Client: A tryptophan sits among the helices of my target site, on a TetR family transcriptional regulator C-terminal domain-containing protein from Actinomycetes.

The target sequence is: MANLADFDSRPGQVRDALSRQHRDWLALIESELRHAVDAGEIAELDTGLVAFQIDAVLAAANTALRLGDEDAVDKVRRVVDGFLAPPR

The starting nanobody is: QVQLQESGGGLVQAGGSLRLSCAASGHTSSIFTIGWFRQAPGKEREFVGAIHLVLDLRSYADSVKDRFTISRDNAKNTVYLEMNNLKPEDTAVYYCAADTQGNRYPGNEAFYDYWGQGTQVTVSS

A model of the two together, with the target as the first chain:
């Protein structure tokens, strides 16, 4: 737990800031998913669930890249494309 | 393994427009996000906007979101920052940066591992 003090805050303040950042990130993804659904670019979906899934795939890719999996970018793209089915 | 080169900076009158380019070379297929940051003299570097190249997702700082647009040309490995209705407070050195590690939260400069050298934008009143 190297350097929480480097954020010039106590542990609770750092966690609160990270929680807000994470919520804002998920909201950005959800907003773009909703826009795409409304524009007819993708089929109707549970935007909250799919935003969670996309975030989870990016987290997995970050880990894979740190472990030397050079294909992680392509894997993310392929997984995300699978979530975003076009309308029927 | 990624190199970034900004271009397109210059002197422009308030209300004018300018387009910056961020040309990427090297291992460009590894890039998840290209971010734009700026630093005015005596100030901390601040987030301007970003494009997540895998998600095709754009985000902007509140101060610019109705005036700046980010676009890309994949054939040229180039991302553009189109700046309209420029104001004197937009005067800064503009940097593009790349995240090749799949970090989230595009406004956090600590998550970008490659940086260009910057291009000066000066907006006269």
């Amino acid at each position: 737990m190297a350097n929480l003090a480097d954020f010039d805050s106590r542990p609770g303040q750092v966690r609160d800031a990270l929680s807000r950042q994470h919520r804002d990130w998920l909201a950005l993804i959800e907003s773009e998913l909703r826009h795409a659904v409304d524009a007819g670019e993708i089929a109707e979906l549970d935007t909250g669930l799919v935003a969670f899934q996309i975030d989870a795939v990016l987290a997995a890719a970050n880990t894979a890249l740190r472990l030397g999996d050079e294909d992680a970018v392509d894997k993310v793209r392929r997984v995300v494309d699978g979530f975003l089915a076009p309308p029927r | 393994q990624v190199q970034l080169q900004e271009s397109g900076g210059g002197l422009v009158q308030a209300g004018g427009s300018l387009r910056l380019s961020c040309a990427a070379s090297g291992h460009t297929s590894s890039i998840f996000t290209i971010g734009w940051f700026r630093q005015a003299p005596g100030k901390e570097r601040e987030f301007v906007g970003a494009i997540h190249l895998v998600l095709d997702l754009r985000s902007y700082a509140d101060s610019v979101k109705d005036r700046f647009t980010i676009s890309r040309d994949n054939a040229k490995n180039t991302v553009y920052l189109e700046m309209n209705n420029l104001k004197p407070e937009d005067t800064a050195v503009y940097y593009c940066a790349a995240d090749t590690q799949g970090n989230r939260y595009p406004g956090n400069e600590a998550f970008y591992d490659y940086w260009g050298q910057g291009t000066q934008v000066t907006v006269s009143s």

Consultant: That is target Trp25, numbering sequentially along each chain without an antibody scheme. None of these binders has been made or tested; structures and outcomes alike are computed.

Client: Gain, loss or no change from F32R/Q101Y?

Consultant: A predicted loss. In CDR1, Phe32 lies against target Leu58, Leu65, Val73 and Val76; arginine keeps only Leu65 and Val73, and probably suits this greasy patch poorly. In CDR3, Tyr101 retains glutamine's backbone hydrogen bond to target Asn62 and adds contact with Arg66. The start remains the working design.

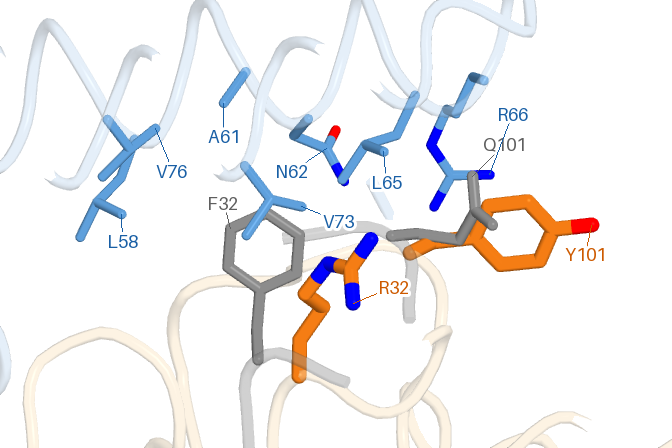
F32R/Q101Y near target Leu58, Leu65 and Arg66, with old side chains gray, new ones orange and target residues blue. The close-ups each come from a single predicted structure, whose polar contacts are dashed; the text follows the consensus of the predictions, so the two can differ.

Client: How does binding shift, if at all, with R104V/Y105H?

Consultant: It is predicted to shift downward. In CDR3, valine loses Arg104's salt bridge to target Asp55 and its contact with Ala59. Histidine keeps target Gln21 but gives up Tyr105's hold on His22 and Trp25. Either loss could matter.

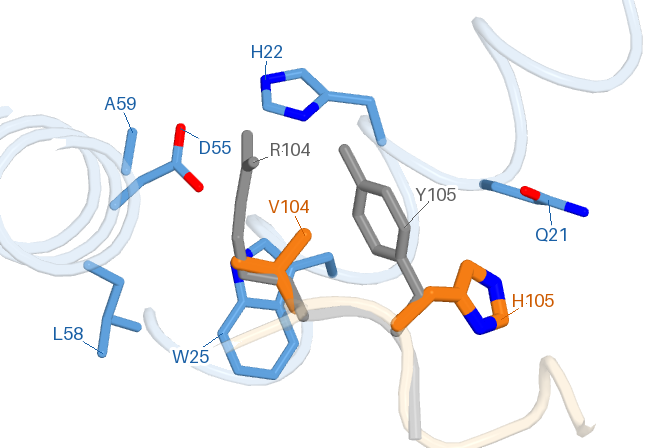
R104V/Y105H beside target Gln21, His22, Trp25 and Asp55.

Client: Evaluate the effect of S30A/Q101W on affinity.

Consultant: No discernible effect is predicted, so neither is kept. Binder residue 30 only grazes target Val73 either way. Trp101 keeps the backbone bond and adds contact with target Leu65 and Arg66, without evident benefit to the pair.

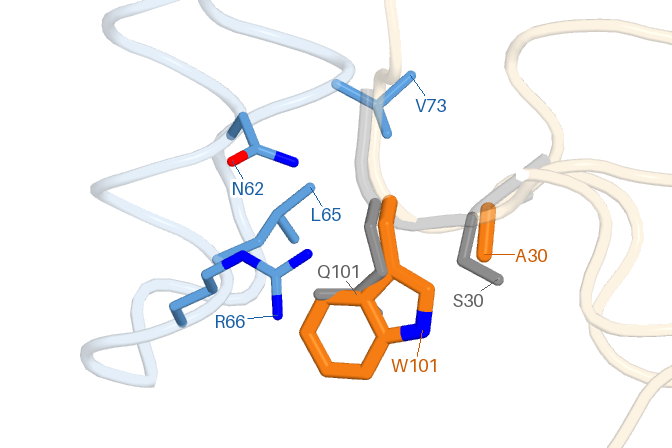
S30A/Q101W with target Asn62, Leu65, Arg66 and Val73.

Client: If we introduce H52Y/R104S, should we expect improvement?

Consultant: No, expect a large decline. In CDR2, Tyr52 meets target Trp25 more fully than histidine does, but Ser104 loses target Asp55, Leu58 and Ala59. Binder Tyr105 also lets go of target His22 and Trp25, suggesting a wider disturbance of CDR3.

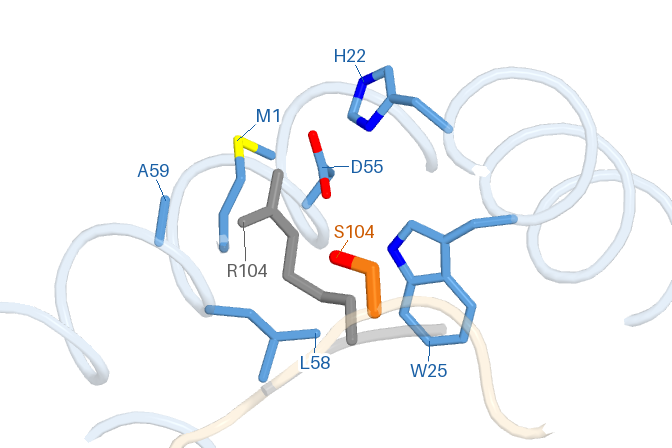
R104S facing target Trp25, Asp55, Leu58 and Ala59.

Client: By your best estimate, does L57I/Q101Y strengthen, weaken or preserve binding?

Consultant: It strengthens predicted binding, and both substitutions enter the working design. In CDR2, Ile57 trades target Trp25 for Ile29 while keeping Leu28 and Glu32. Tyr101 retains the backbone bond and rests against target Leu65 and Arg66. Better nonpolar fit is plausible, but neither substitution can take sole credit.

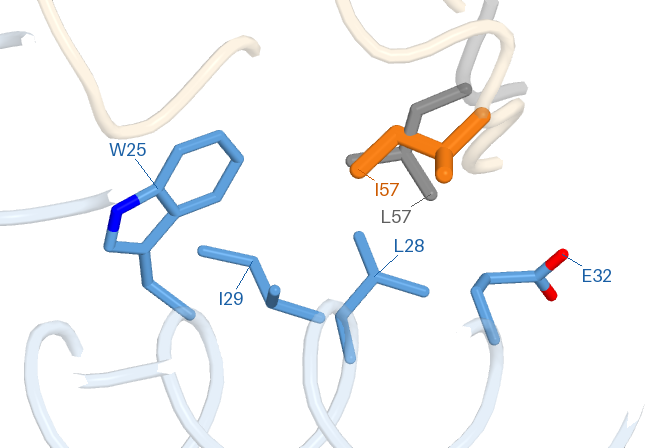
L57I among target Trp25, Leu28, Ile29 and Glu32.

Client: Gain, loss or no change from F32R/N103V?

Consultant: A large predicted loss. This step removes the Phe32 ring and the Asn103 side chain that hydrogen-bonds to target Asn62. The modelled complex is too uncertain to say what the replacements touch.

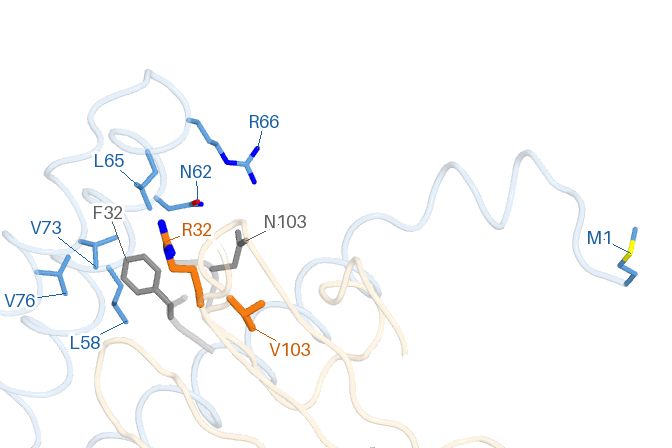
F32R/N103V with target Leu58, Asn62, Leu65 and Val73.

Client: Can you tell me how binding shifts with S30R/V54I?

Consultant: Upward, in the prediction, and both are carried forward. Arg30 forms a salt bridge with target Glu70, which serine cannot do. In CDR2, Ile54 keeps valine's contacts with target Arg77 and Val80 and also reaches Val76. Charge pairing, added bulk or both may help.

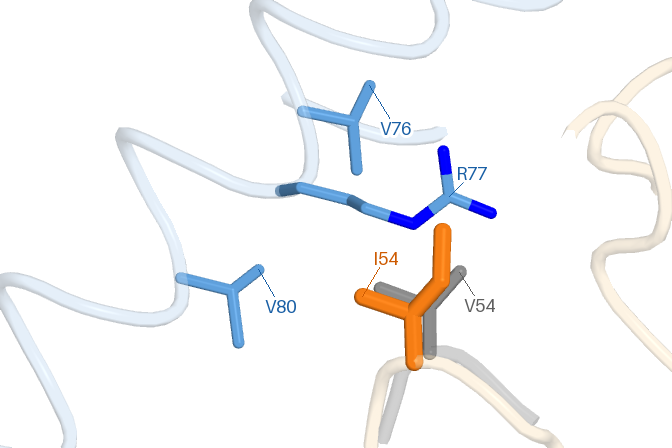
V54I beside target Val76, Arg77 and Val80.

Client: What is the effect of F32L/Y105L on affinity?

Consultant: Computed affinity decreases. Of Phe32's partners, the smaller leucine keeps only target Val73. Leu105 picks up target Asp24 but has no hydroxyl and loses the hydrogen bond to His22. The binder also shifts position, so the cause may not be purely local.

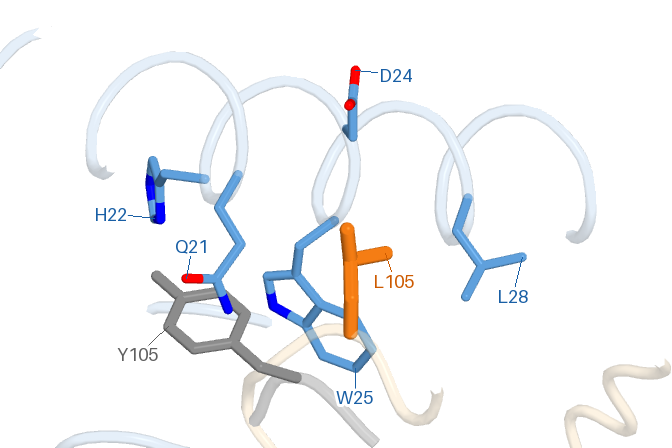
Y105L near target Gln21, His22, Asp24 and Trp25.

Client: Should we expect I54P/G102Y to improve the binder?

Consultant: No, expect a steep decline. Gly102 in CDR3 scarcely meets the target, whereas tyrosine hydrogen-bonds to target Trp25 and Asp55 and presses against Leu58 and Ala59. However, Pro54 makes no lasting contact, and binder Phe32 and Leu55 lose target Val76 and Val80, respectively. Loosening from that helix may outweigh the new bonds.

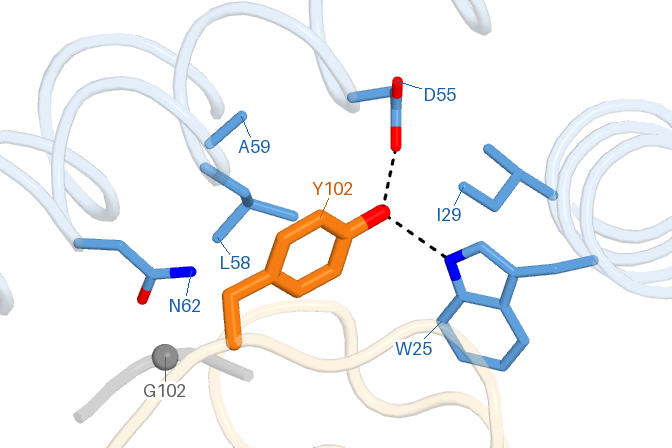
G102Y among target Trp25, Asp55, Leu58 and Asn62.

Client: Would you estimate that F32R/R104T strengthens, weakens or preserves binding?

Consultant: Weakens it greatly, by this estimate. Arg32 merely brushes the patch that phenylalanine covers, and Thr104 touches target Trp25 but cannot form the salt bridge to Asp55. A hydrophobic anchor and a charge pair appear to go together.

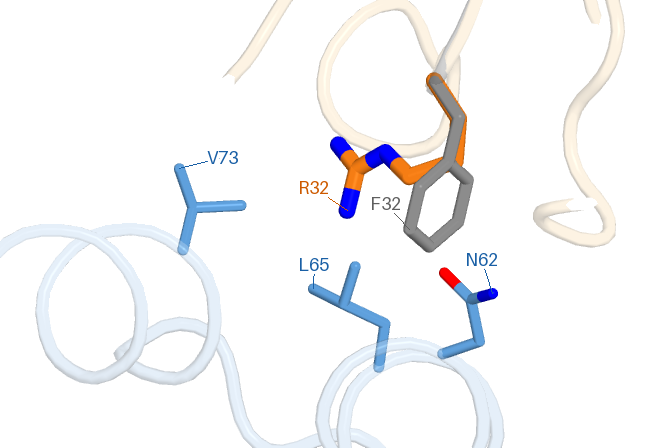
F32R near target Asn62, Leu65 and Val73, with the old binder laid onto the new pose.

Client: Gain, loss or no change from L55F/Y101D?

Consultant: A large predicted loss. In CDR2, Phe55 adds target Leu58 and Val76 to leucine's contacts with target Ile54 and Val80, but the binder moves and its own Ile54 loses Val80. Asp101 gains a hydrogen bond to target Asn62 while abandoning Leu65 and Arg66. Crowding or the missing tyrosine ring could be responsible.

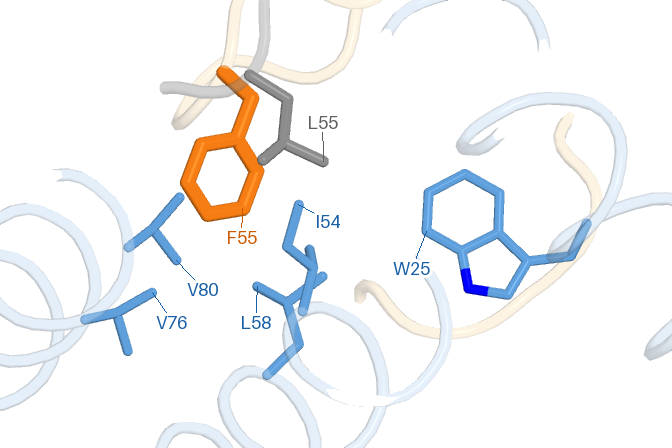
L55F among target Ile54, Leu58, Val76 and Val80.

Client: How does binding shift, if at all, with R30H/R104L?

Consultant: Sharply downward, as modelled. His30 still touches target Glu70, and Leu104 target Trp25, but the salt bridges to Glu70 and Asp55 disappear. Simple contact seems a poor replacement for charge pairing here.

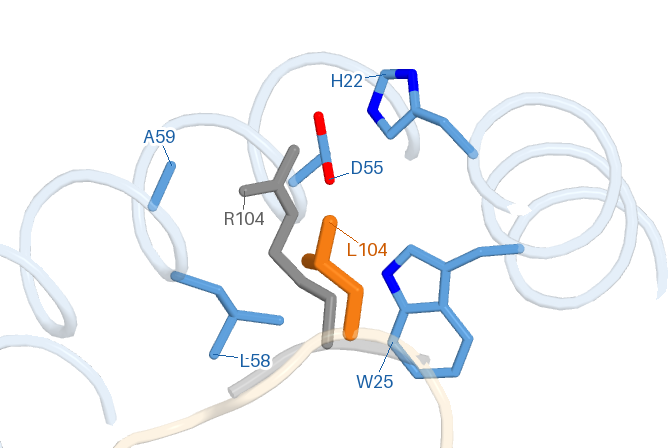
R104L beside target Trp25, Asp55 and Leu58.

Client: Evaluate the effect of F32V/I54L on affinity.

Consultant: Predicted affinity decreases. Val32 only skims target Val73, probably too short to cover phenylalanine's patch. Binder Leu54 keeps target Val76 but exchanges Arg77 and Val80 for Val73, so equal size does not guarantee the same partners.

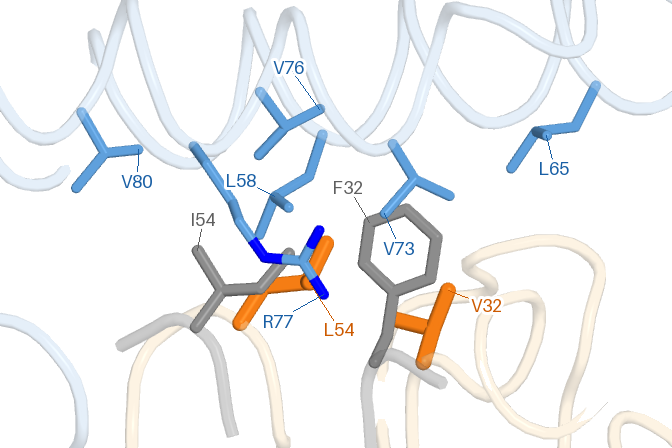
F32V/I54L with target Leu65, Val73, Val76, Arg77 and Val80.

Client: If we introduce I54V/G102A, should we expect improvement?

Consultant: Yes, improvement is expected, and both join the working design. Where glycine hardly touches, Ala102 rests on target Leu58 and makes a backbone hydrogen bond to Asn62. The binder resettles, bringing its His52 and Leu55 onto target Trp25. There are costs: Val54 keeps only target Arg77, Arg30 loses its salt bridge, and Phe32 leaves target Leu58. A closer fit around Trp25 may more than compensate.

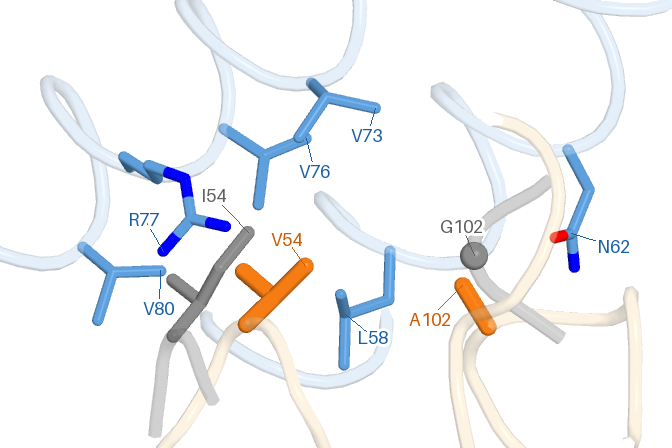
I54V/G102A near target Leu58, Asn62, Val76 and Arg77.

Client: What is your estimate for A102L/R104W: stronger, weaker or preserved binding?

Consultant: Weaker, by this estimate. Leu102 keeps alanine's contacts and adds target Ala61. Arg104 by now only grazes target Trp25, while tryptophan lies against Trp25 and Leu28. Yet binder His52 and Leu55 both lose target Leu58, so the extra bulk may displace useful neighbours.

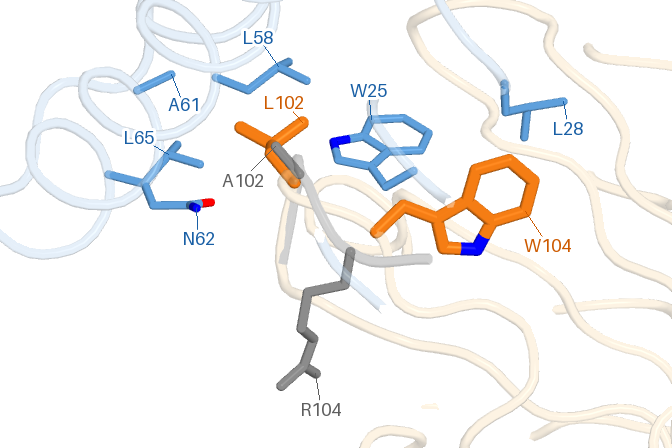
A102L/R104W with target Trp25, Leu28, Leu58 and Ala61.

Client: Gain, loss or no change from A102V/N108S?

Consultant: A predicted loss. Val102 has the same partners as alanine, and Ser108 in CDR3 keeps asparagine's hydrogen bond to target Gln21 but not its packing. Binder His52, Leu55 and Asn103 lose their links to target Leu58, Val80 and Asp55, respectively. Valine's branching may crowd the interface, though this step does not isolate it.

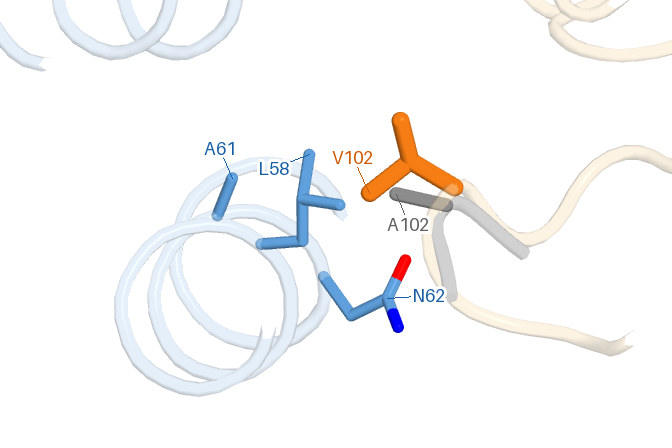
A102V beside target Leu58, Ala61 and Asn62.

Client: Which design is best overall?

Consultant: The one carrying S30R/L57I/Q101Y/G102A, with binder position 54 back at valine. It is predicted to bind far better than the start, and its interface is modelled with confidence.

Its sequence is: QVQLQESGGGLVQAGGSLRLSCAASGHTSRIFTIGWFRQAPGKEREFVGAIHLVLDIRSYADSVKDRFTISRDNAKNTVYLEMNNLKPEDTAVYYCAADTYANRYPGNEAFYDYWGQGTQVTVSS

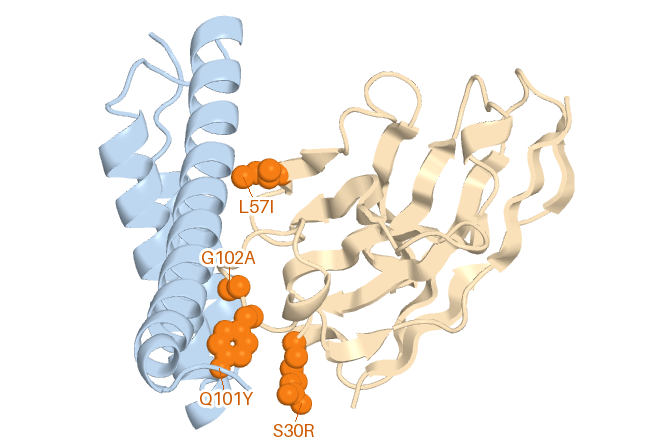
The whole final complex, target pale blue and binder pale orange, with side chains that differ from the start as orange spheres.

Client: So what does this target want from a binder?

Consultant: The predictions favor a hydrophobic centre bordered by hydrogen bonds. Binder His52, Leu55 and Asn103 gather around target Trp25 and Leu58, with Asn103 also bonding to target Asp55 and Asn62. Around them, the favored design has aromatic Phe32 on target Leu65 and Val73, Tyr101 on target Arg66, and Tyr105 on target Gln21 and Trp25. Branched Val54 and Ile57 meet target Arg77 and Ile29, respectively, small Ala102 fits against target Leu58, and polar Asn108 bonds to target Gln21.

Because the substitutions come in pairs, individual preferences are inferences. Still, the predictions favor keeping Arg104, since every step replacing it fares worse, even once its salt bridge is gone. They argue against charged or smaller residues at binder position 32, proline at 54, aspartate at 101 alongside phenylalanine at 55, and anything larger than alanine at 102. Above all, they disfavor bulk that gains contacts of its own while its neighbours lose theirs.